User: My target is a helix-turn-helix domain-containing protein from Betaproteobacteria.

Target sequence: MARHKRSEHPIGGRFCAVPHKVLDCPAFASLSGAGTRLLLEVMRLYNGNNNGQIHVTLTALKKRGWNSNDTLSRARQELQDRRFIQMTRLPCLPRRGAWYGLTWRPLDYTPEMDLKPVDFVKDSFLLWDEKQND

Starting design, an 81-residue minibinder: EEEEISEDDLKDDVKDLQYALRKLLEYAKKMGIEFEEKVEPLVEADIDNMSFEELKKLQREVKEKYKNLAMKLYKEKKKNQ

Predicted structure:
């Protein structure tokens, strides 16, 4: 399967691969529409080498239909509660923003992160239960 | 050297820090570790109508409390090892 369909795939250009373990879990089924949309935006910003260095801010998303800090922050918090993303760097004045990583991709660690690699929990969304705390 | 943060990004930062501190407090409660500093006004503050300077002050205060709690949790974990 080297032709493994990919060389013959009708989808041109870049795309986001989403594992079924993400799509099939209770955490995903519990996402709001805004949370689901935001997860897609985070996956779009992931480039294969920047996991844990992704900005999920209104400035980064304003031209993509995100116009409210309140709406964005709730979606961002939802994704964190469901453990699809994890904050790796705290914001810091005068201008350092928070960083996030997708929990099913390896962490592209840098020393600037406040999070230690051992604390980045792979696939932690699989452990989420509606009746359990994170 | 340092560019001025936009008000939108500052609001994002403040909300991120409020969330982070709230989650750390929840973790501390689960571990039976009391944090004696009063943080509820900081985590629950409605930032929508705050001035840019008020937002910067809140950002620093929430981050300070986060760091203090994180240090306390580290010390308690080490003491219980």
């Amino acid at each position: 399967m080297a032709r493994h369909k990919r060389s013959e795939h009708p989808i041109g250009g870049r795309f986001c691969a989403v594992p079924h373990k993400v799509l099939d879990c209770p955490a995903f089924a519990s996402l709001s529409g805004a949370g689901t949309r935001l997860l897609l935006e985070v996956m779009r910003l992931y480039n294969g080498n920047n996991n844990g260095q992704i900005h999920v801010t209104l400035t980064a998303l304003k031209k993509r239909g995100w116009n409210s800090n309140d709406t964005l922050s709730r979606a961002r918090q939802e994704l964190q509660d469901r453990r699809f993303i994890q904050m790796t760097r705290l914001p810091c004045l005068p201008r350092r923003g928070a960083w996030y990583g997708l929990t099913w991709r390896p962490l592209d660690y840098t020393p600037e992160m406040d999070l230690k690699p051992v604390d980045f929990v792979k696939d932690s969304f699989l452990l989420w239960d509606e009746k359990q705390n994170d | 050297e340092e560019e001025e943060i936009s008000e939108d990004d500052l609001k994002d930062d403040v909300k991120d820090l409020q969330y982070a501190l709230r989650k750390l407090l929840e973790y501390a409660k689960k571990m039976g570790i009391e944090f004696e500093e009063k943080v509820e006004p900081l985590v629950e503050a409605d930032i929508d109508n705050m001035s840019f300077e008020e937002l910067k002050k809140l950002q620093r205060e929430v981050k300070e409390k986060y760091k203090n709690l994180a240090m306390k949790l580290y010390k308690e974990k080490k003491k219980n090892q």

How does this design sit on the target?

Reply: Binder helix 1 supplies most of the interface. Its Asp8, Asp12 and Asp16 form salt bridges with target Lys62 or Arg76, while its Tyr19 rests against a target helix. Binder helix 3 lies along the target loop around Pro91. All structures and binding outcomes here are predictions, with no measurements behind them.

User: What is the expected effect of phenylalanine in place of Leu17, in binder helix 1?

Reply: It is expected to diminish binding greatly. Leucine nestles against target Pro91, whereas phenylalanine leaves no reliably placed complex, perhaps because its rigid ring fits poorly there. Leucine stays.

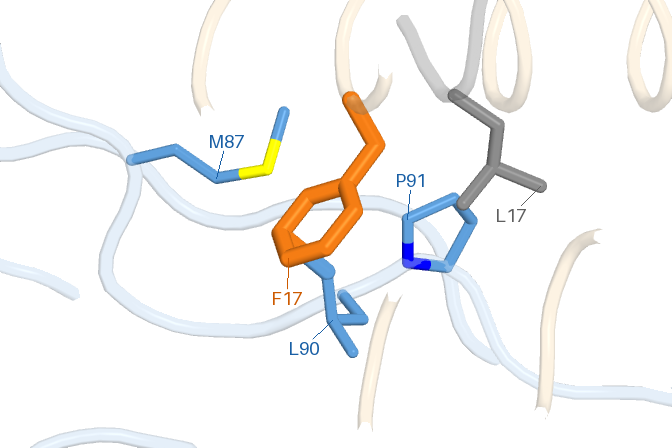
Phenylalanine (orange) in place of binder Leu17 (gray), with target Met87, Leu90 and Pro91 in blue. Each close-up shows one of several predicted models, with close polar atoms joined by dashes; the text goes by what most predictions agree on, which may be fewer bonds.

User: How does binding shift, if at all, with alanine in place of binder Leu17?

Reply: Predicted binding shifts downward, so leucine remains. The lone methyl group scarcely reaches target Pro91, probably leaving too little hydrophobic contact. Binder Asp12 also loses its bonds to target Asn69 and Arg76.

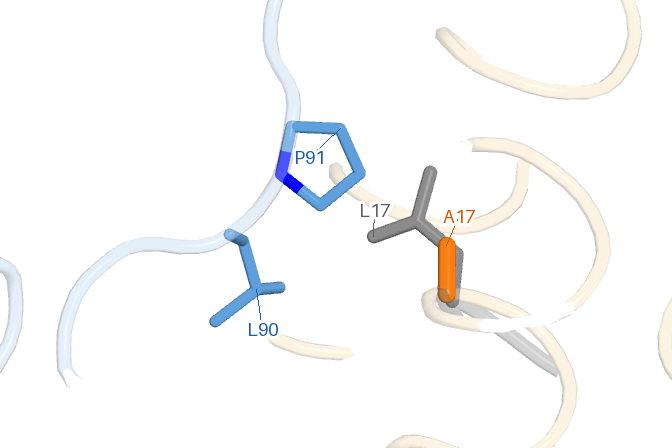
Alanine in place of binder Leu17, with target Leu90 and Pro91.

User: Rate valine in place of binder Leu17: helps, hurts, or neutral?

Reply: About neutral, as modelled. Valine still meets target Pro91, suggesting that a shorter branched hydrocarbon suffices. The starting design remains the best design so far.

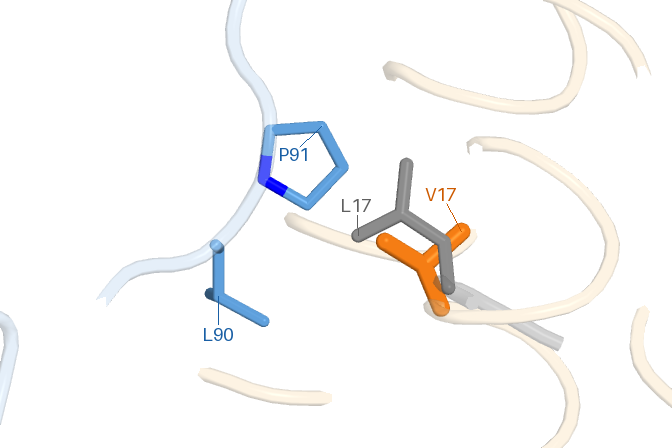
Valine in place of binder Leu17, with target Leu90 and Pro91.

User: Evaluate asparagine in place of Lys56, in binder helix 3.

Reply: Computed affinity decreases, and lysine stays. Both residues touch target Leu93, but the binder repositions, and its Asp12 loses hydrogen bonds to target Leu58 and Asn69. New contacts with target Thr57 and Ala98 apparently fail to compensate.

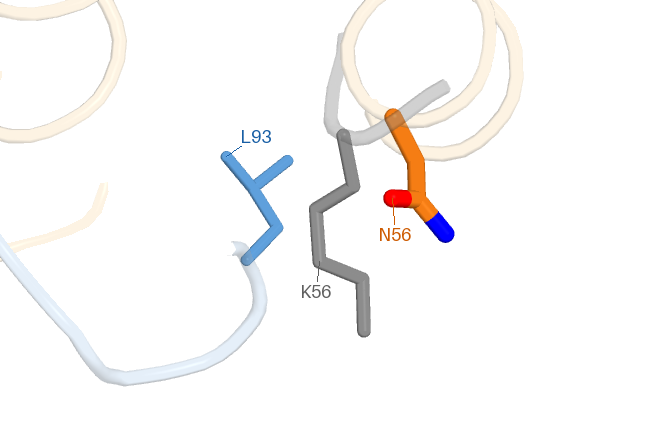
Asparagine in place of binder Lys56, with target Leu93 and the old binder overlaid on the new pose.

User: What should I expect from arginine in place of Lys63, in binder helix 3?

Reply: It is expected to enhance binding, making this the best design so far. Arginine keeps the hydrogen bond to the backbone of target Pro91 and adds packing against Cys92. That extra contact may outweigh repulsion from the target's nearby Arg96.

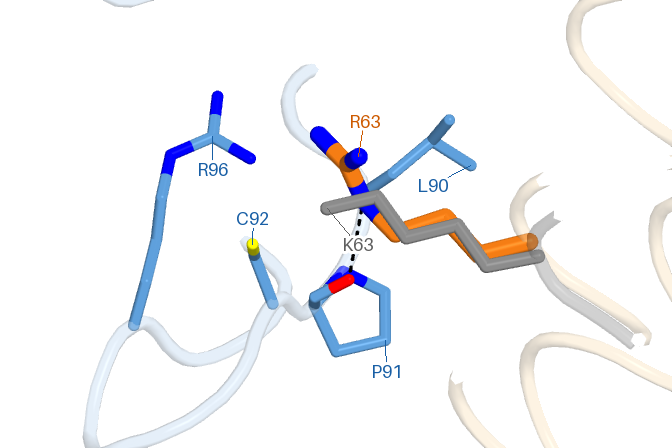
Arginine in place of binder Lys63, with target Leu90, Pro91, Cys92 and Arg96.

User: From there, does binding shift with glutamate in place of Asp13, in binder helix 1?

Reply: It shifts downward in the prediction, so aspartate stays. Either acid touches target Pro91, but binder Asp12 loses its hydrogen bond to target Asn69. The longer side chain may unsettle its neighbour.

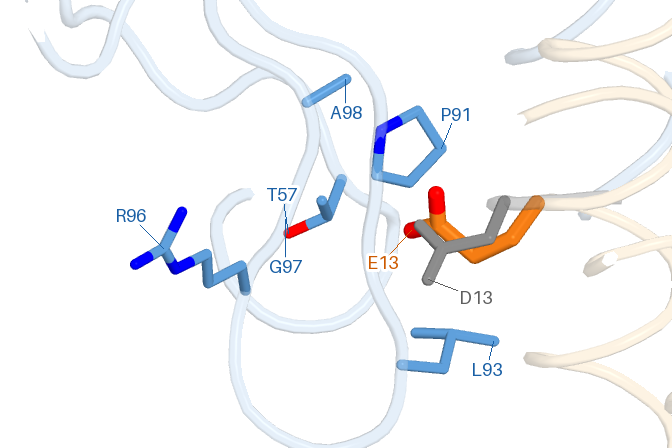
Glutamate in place of binder Asp13, with target Thr57, Pro91, Leu93 and Arg96 to Ala98.

User: Does lysine in place of Gln59, in binder helix 3, help, hurt, or neither?

Reply: It is predicted to help, and joins Arg63 in the best design so far. Glutamine touches target Leu93 and hydrogen-bonds to the Pro91 backbone. Lysine bonds to the Cys92 backbone instead and lies along Pro91, Cys92 and Leu93. A long, flexible chain with a positive tip plausibly suits this target loop's carbonyls.

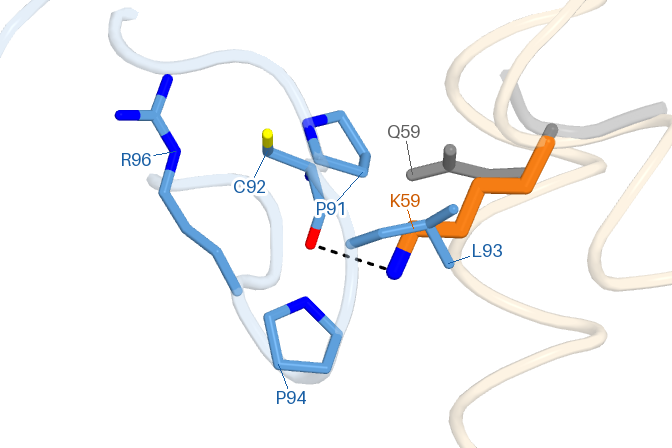
Lysine in place of binder Gln59, with target Pro91 to Pro94 and Arg96.

User: Evaluate glycine in place of Tyr19, in binder helix 1.

Reply: Modelled affinity decreases, so tyrosine is kept. It covers target Gln77, Gln80 and Asp81 and hydrogen-bonds to Asp81, whereas glycine only grazes Gln77. The lost contacts are the likely cause, and glycine also tends to destabilize helices.

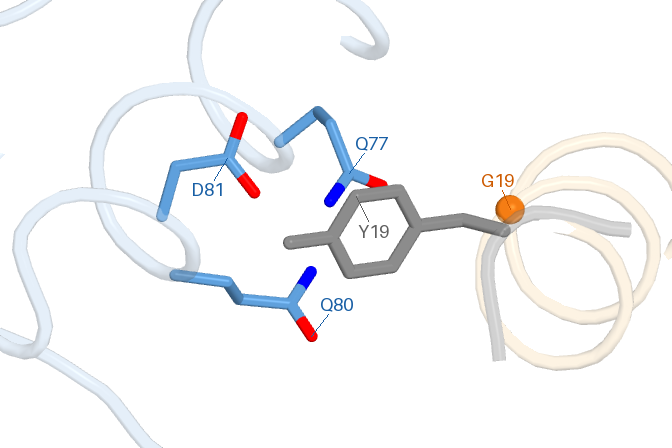
Glycine in place of binder Tyr19, with target Gln77, Gln80 and Asp81.

User: What is the expected effect of glutamate in place of Asp12, in binder helix 1?

Reply: It is expected to diminish binding, so aspartate remains. Glutamate preserves the salt bridge to target Arg76 and the hydrogen bond to the Leu58 backbone, but touches Asn69 without bonding to it. The shorter acid seems better spaced for these partners.

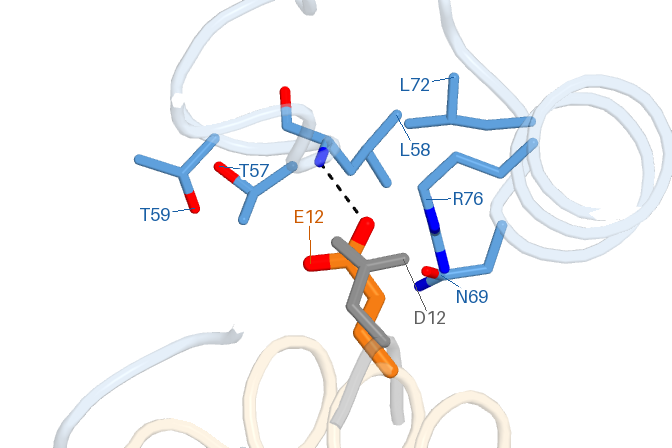
Glutamate in place of binder Asp12, with target Thr57 to Thr59, Asn69, Leu72 and Arg76.

User: How does binding move with isoleucine in place of binder Lys59?

Reply: Predicted binding moves downward, and lysine stays. Isoleucine retains contact with target Leu93 but loses Pro91 and Cys92. Its shorter, uncharged side chain cannot donate a hydrogen bond, which probably suits this loop less well.

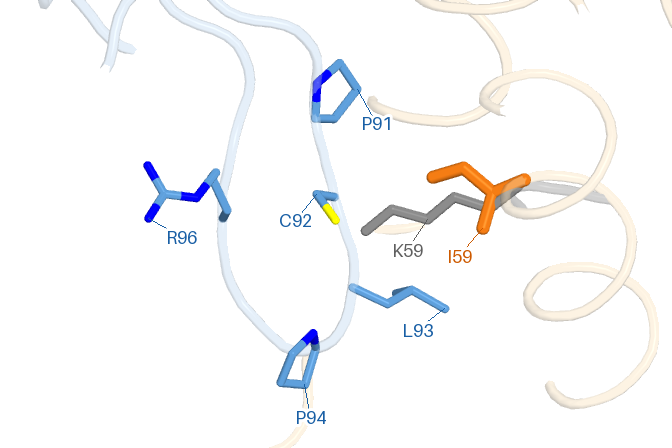
Isoleucine in place of binder Lys59, with target Pro91 to Pro94 and Arg96.

User: Rate histidine in place of binder Leu17.

Reply: It hurts badly in the prediction, so leucine is retained. Leucine sits against target Leu90 and Pro91, while histidine yields no dependable binding arrangement. As with phenylalanine, a ring may be a poor shape for this spot.

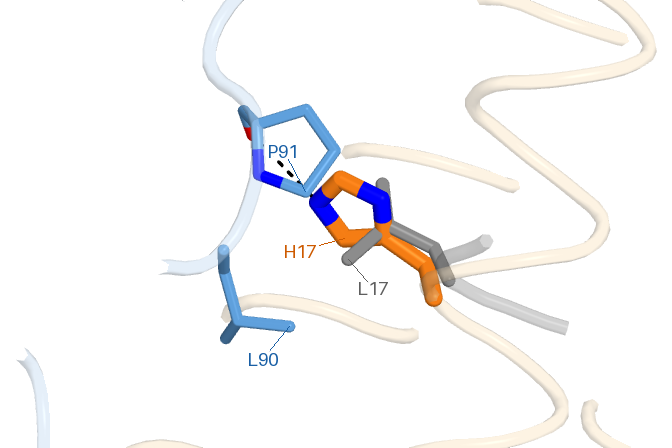
Histidine in place of binder Leu17, with target Leu90 and Pro91.

User: How does phenylalanine in place of Lys15, in binder helix 1, affect affinity?

Reply: Computed affinity increases, and the change enters the best design so far. Lysine forms a salt bridge with target Asp70 and touches Ser73; phenylalanine spreads across Asn69, Asp70 and Ser73. Covering this target helix may be worth more than the charge pair. Binder Asp8 also regains its salt bridge with target Lys62.

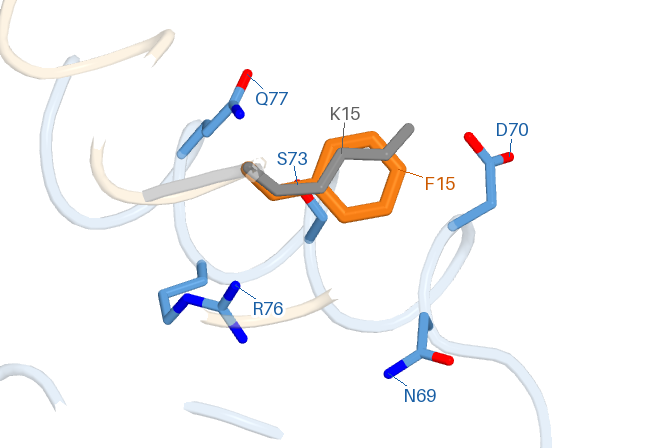
Phenylalanine in place of binder Lys15, with target Asn69, Asp70, Ser73, Arg76 and Gln77.

User: What should I expect from arginine in place of Lys23, in binder helix 1?

Reply: Essentially no effect is expected, and lysine stays. Its salt bridge with target Asp81 gives way to a glancing contact, suggesting that this pairing contributes little.

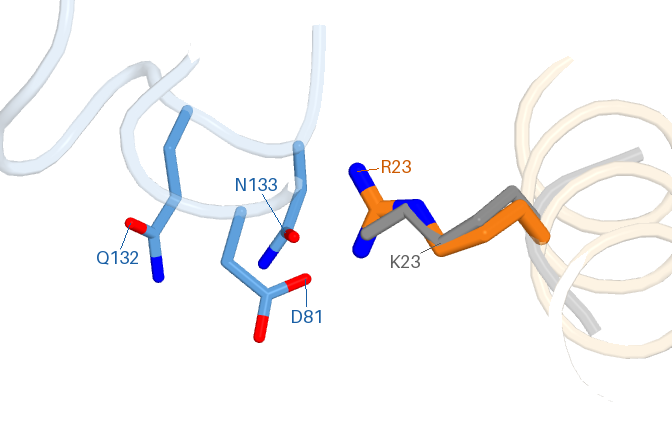
Arginine in place of binder Lys23, with target Asp81, Gln132 and Asn133.

User: Does binding shift with histidine in place of Tyr66, in binder helix 3?

Reply: Modelled binding doesn't shift appreciably, so tyrosine remains. Both rings lean on target Leu90, which appears to accept either.

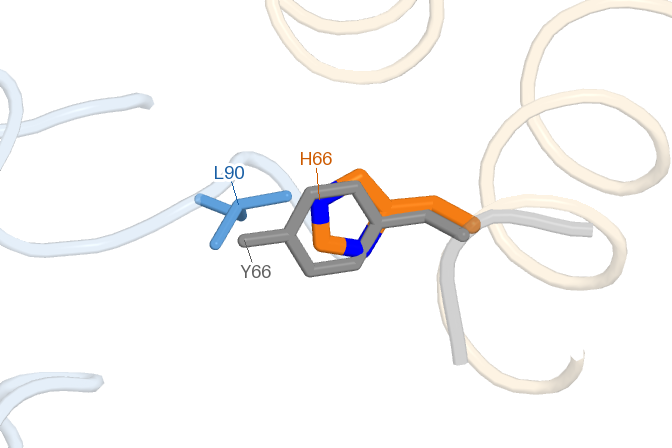
Histidine in place of binder Tyr66, with target Leu90.

User: Rate arginine in place of binder Lys59.

Reply: It is predicted to be about neutral, so lysine is kept. Arginine loses the hydrogen bond to target Cys92 and only brushes Leu93 and Pro94. The contacts don't explain this tolerance, though the retained length and charge may matter.

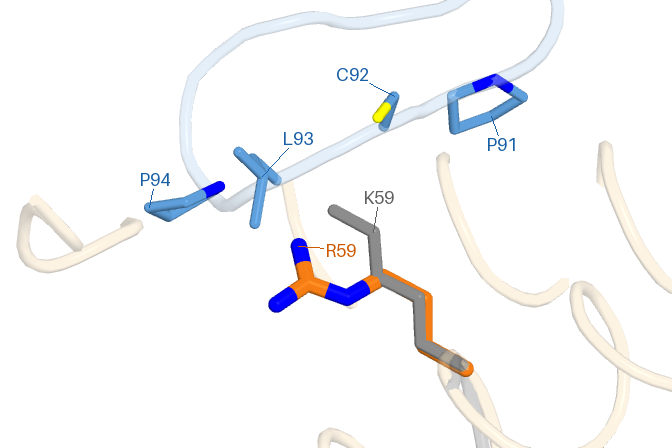
Arginine in place of binder Lys59, with target Pro91 to Pro94.

User: Evaluate methionine in place of Glu3, in the binder's opening loop.

Reply: There is no discernible effect on predicted affinity, and glutamate stays. It hardly reaches target Arg95, while methionine hydrogen-bonds to that residue through its own backbone. The side chain here probably matters little.

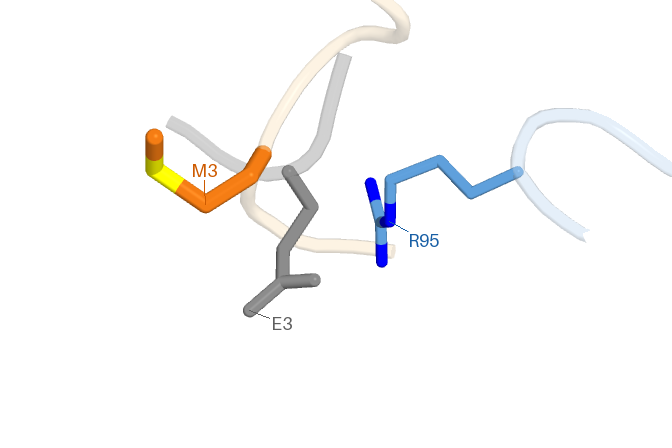
Methionine in place of binder Glu3, with target Arg95.

User: Which design comes out best overall?

Reply: The one with phenylalanine in place of Lys15, lysine in place of Gln59 and arginine in place of Lys63. It is predicted to bind far better than the starting design.

Its sequence: EEEEISEDDLKDDVFDLQYALRKLLEYAKKMGIEFEEKVEPLVEADIDNMSFEELKKLKREVREKYKNLAMKLYKEKKKNQ

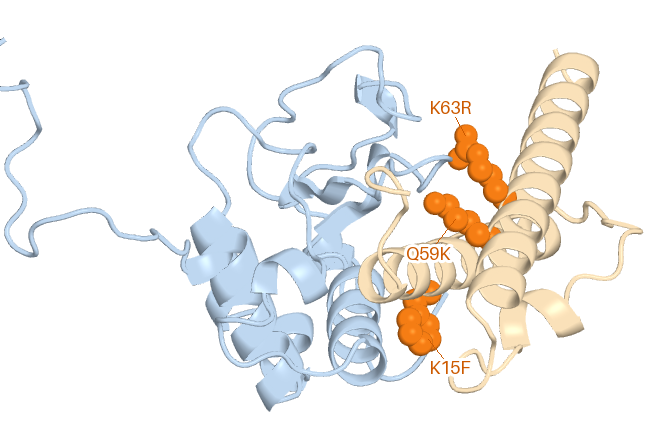
The final complex, with the target pale blue, the binder pale orange and the changed side chains Phe15, Lys59 and Arg63 as orange spheres.

User: What does this target want from a binder?

Reply: On binder helix 1, the predictions favor short acids at positions 12 and 13, with Asp12 linking target Leu58, Asn69 and Arg76. Binder Asp8 and Asp16 add salt bridges, though neither is varied here. Aromatic rings are favored at 15 and 19, against the target helix, and leucine or valine at 17, against target Pro91.

On binder helix 3, they favor long, positive side chains along the target loop from Pro91 to Leu93: lysine at 56, lysine or arginine at 59, and arginine at 63.

Binder positions 3, 23 and 66 each tolerate the one alternative tried. The predictions argue against rings or alanine at 17, glutamate at 12 or 13, glycine at 19, asparagine at 56 and isoleucine at 59.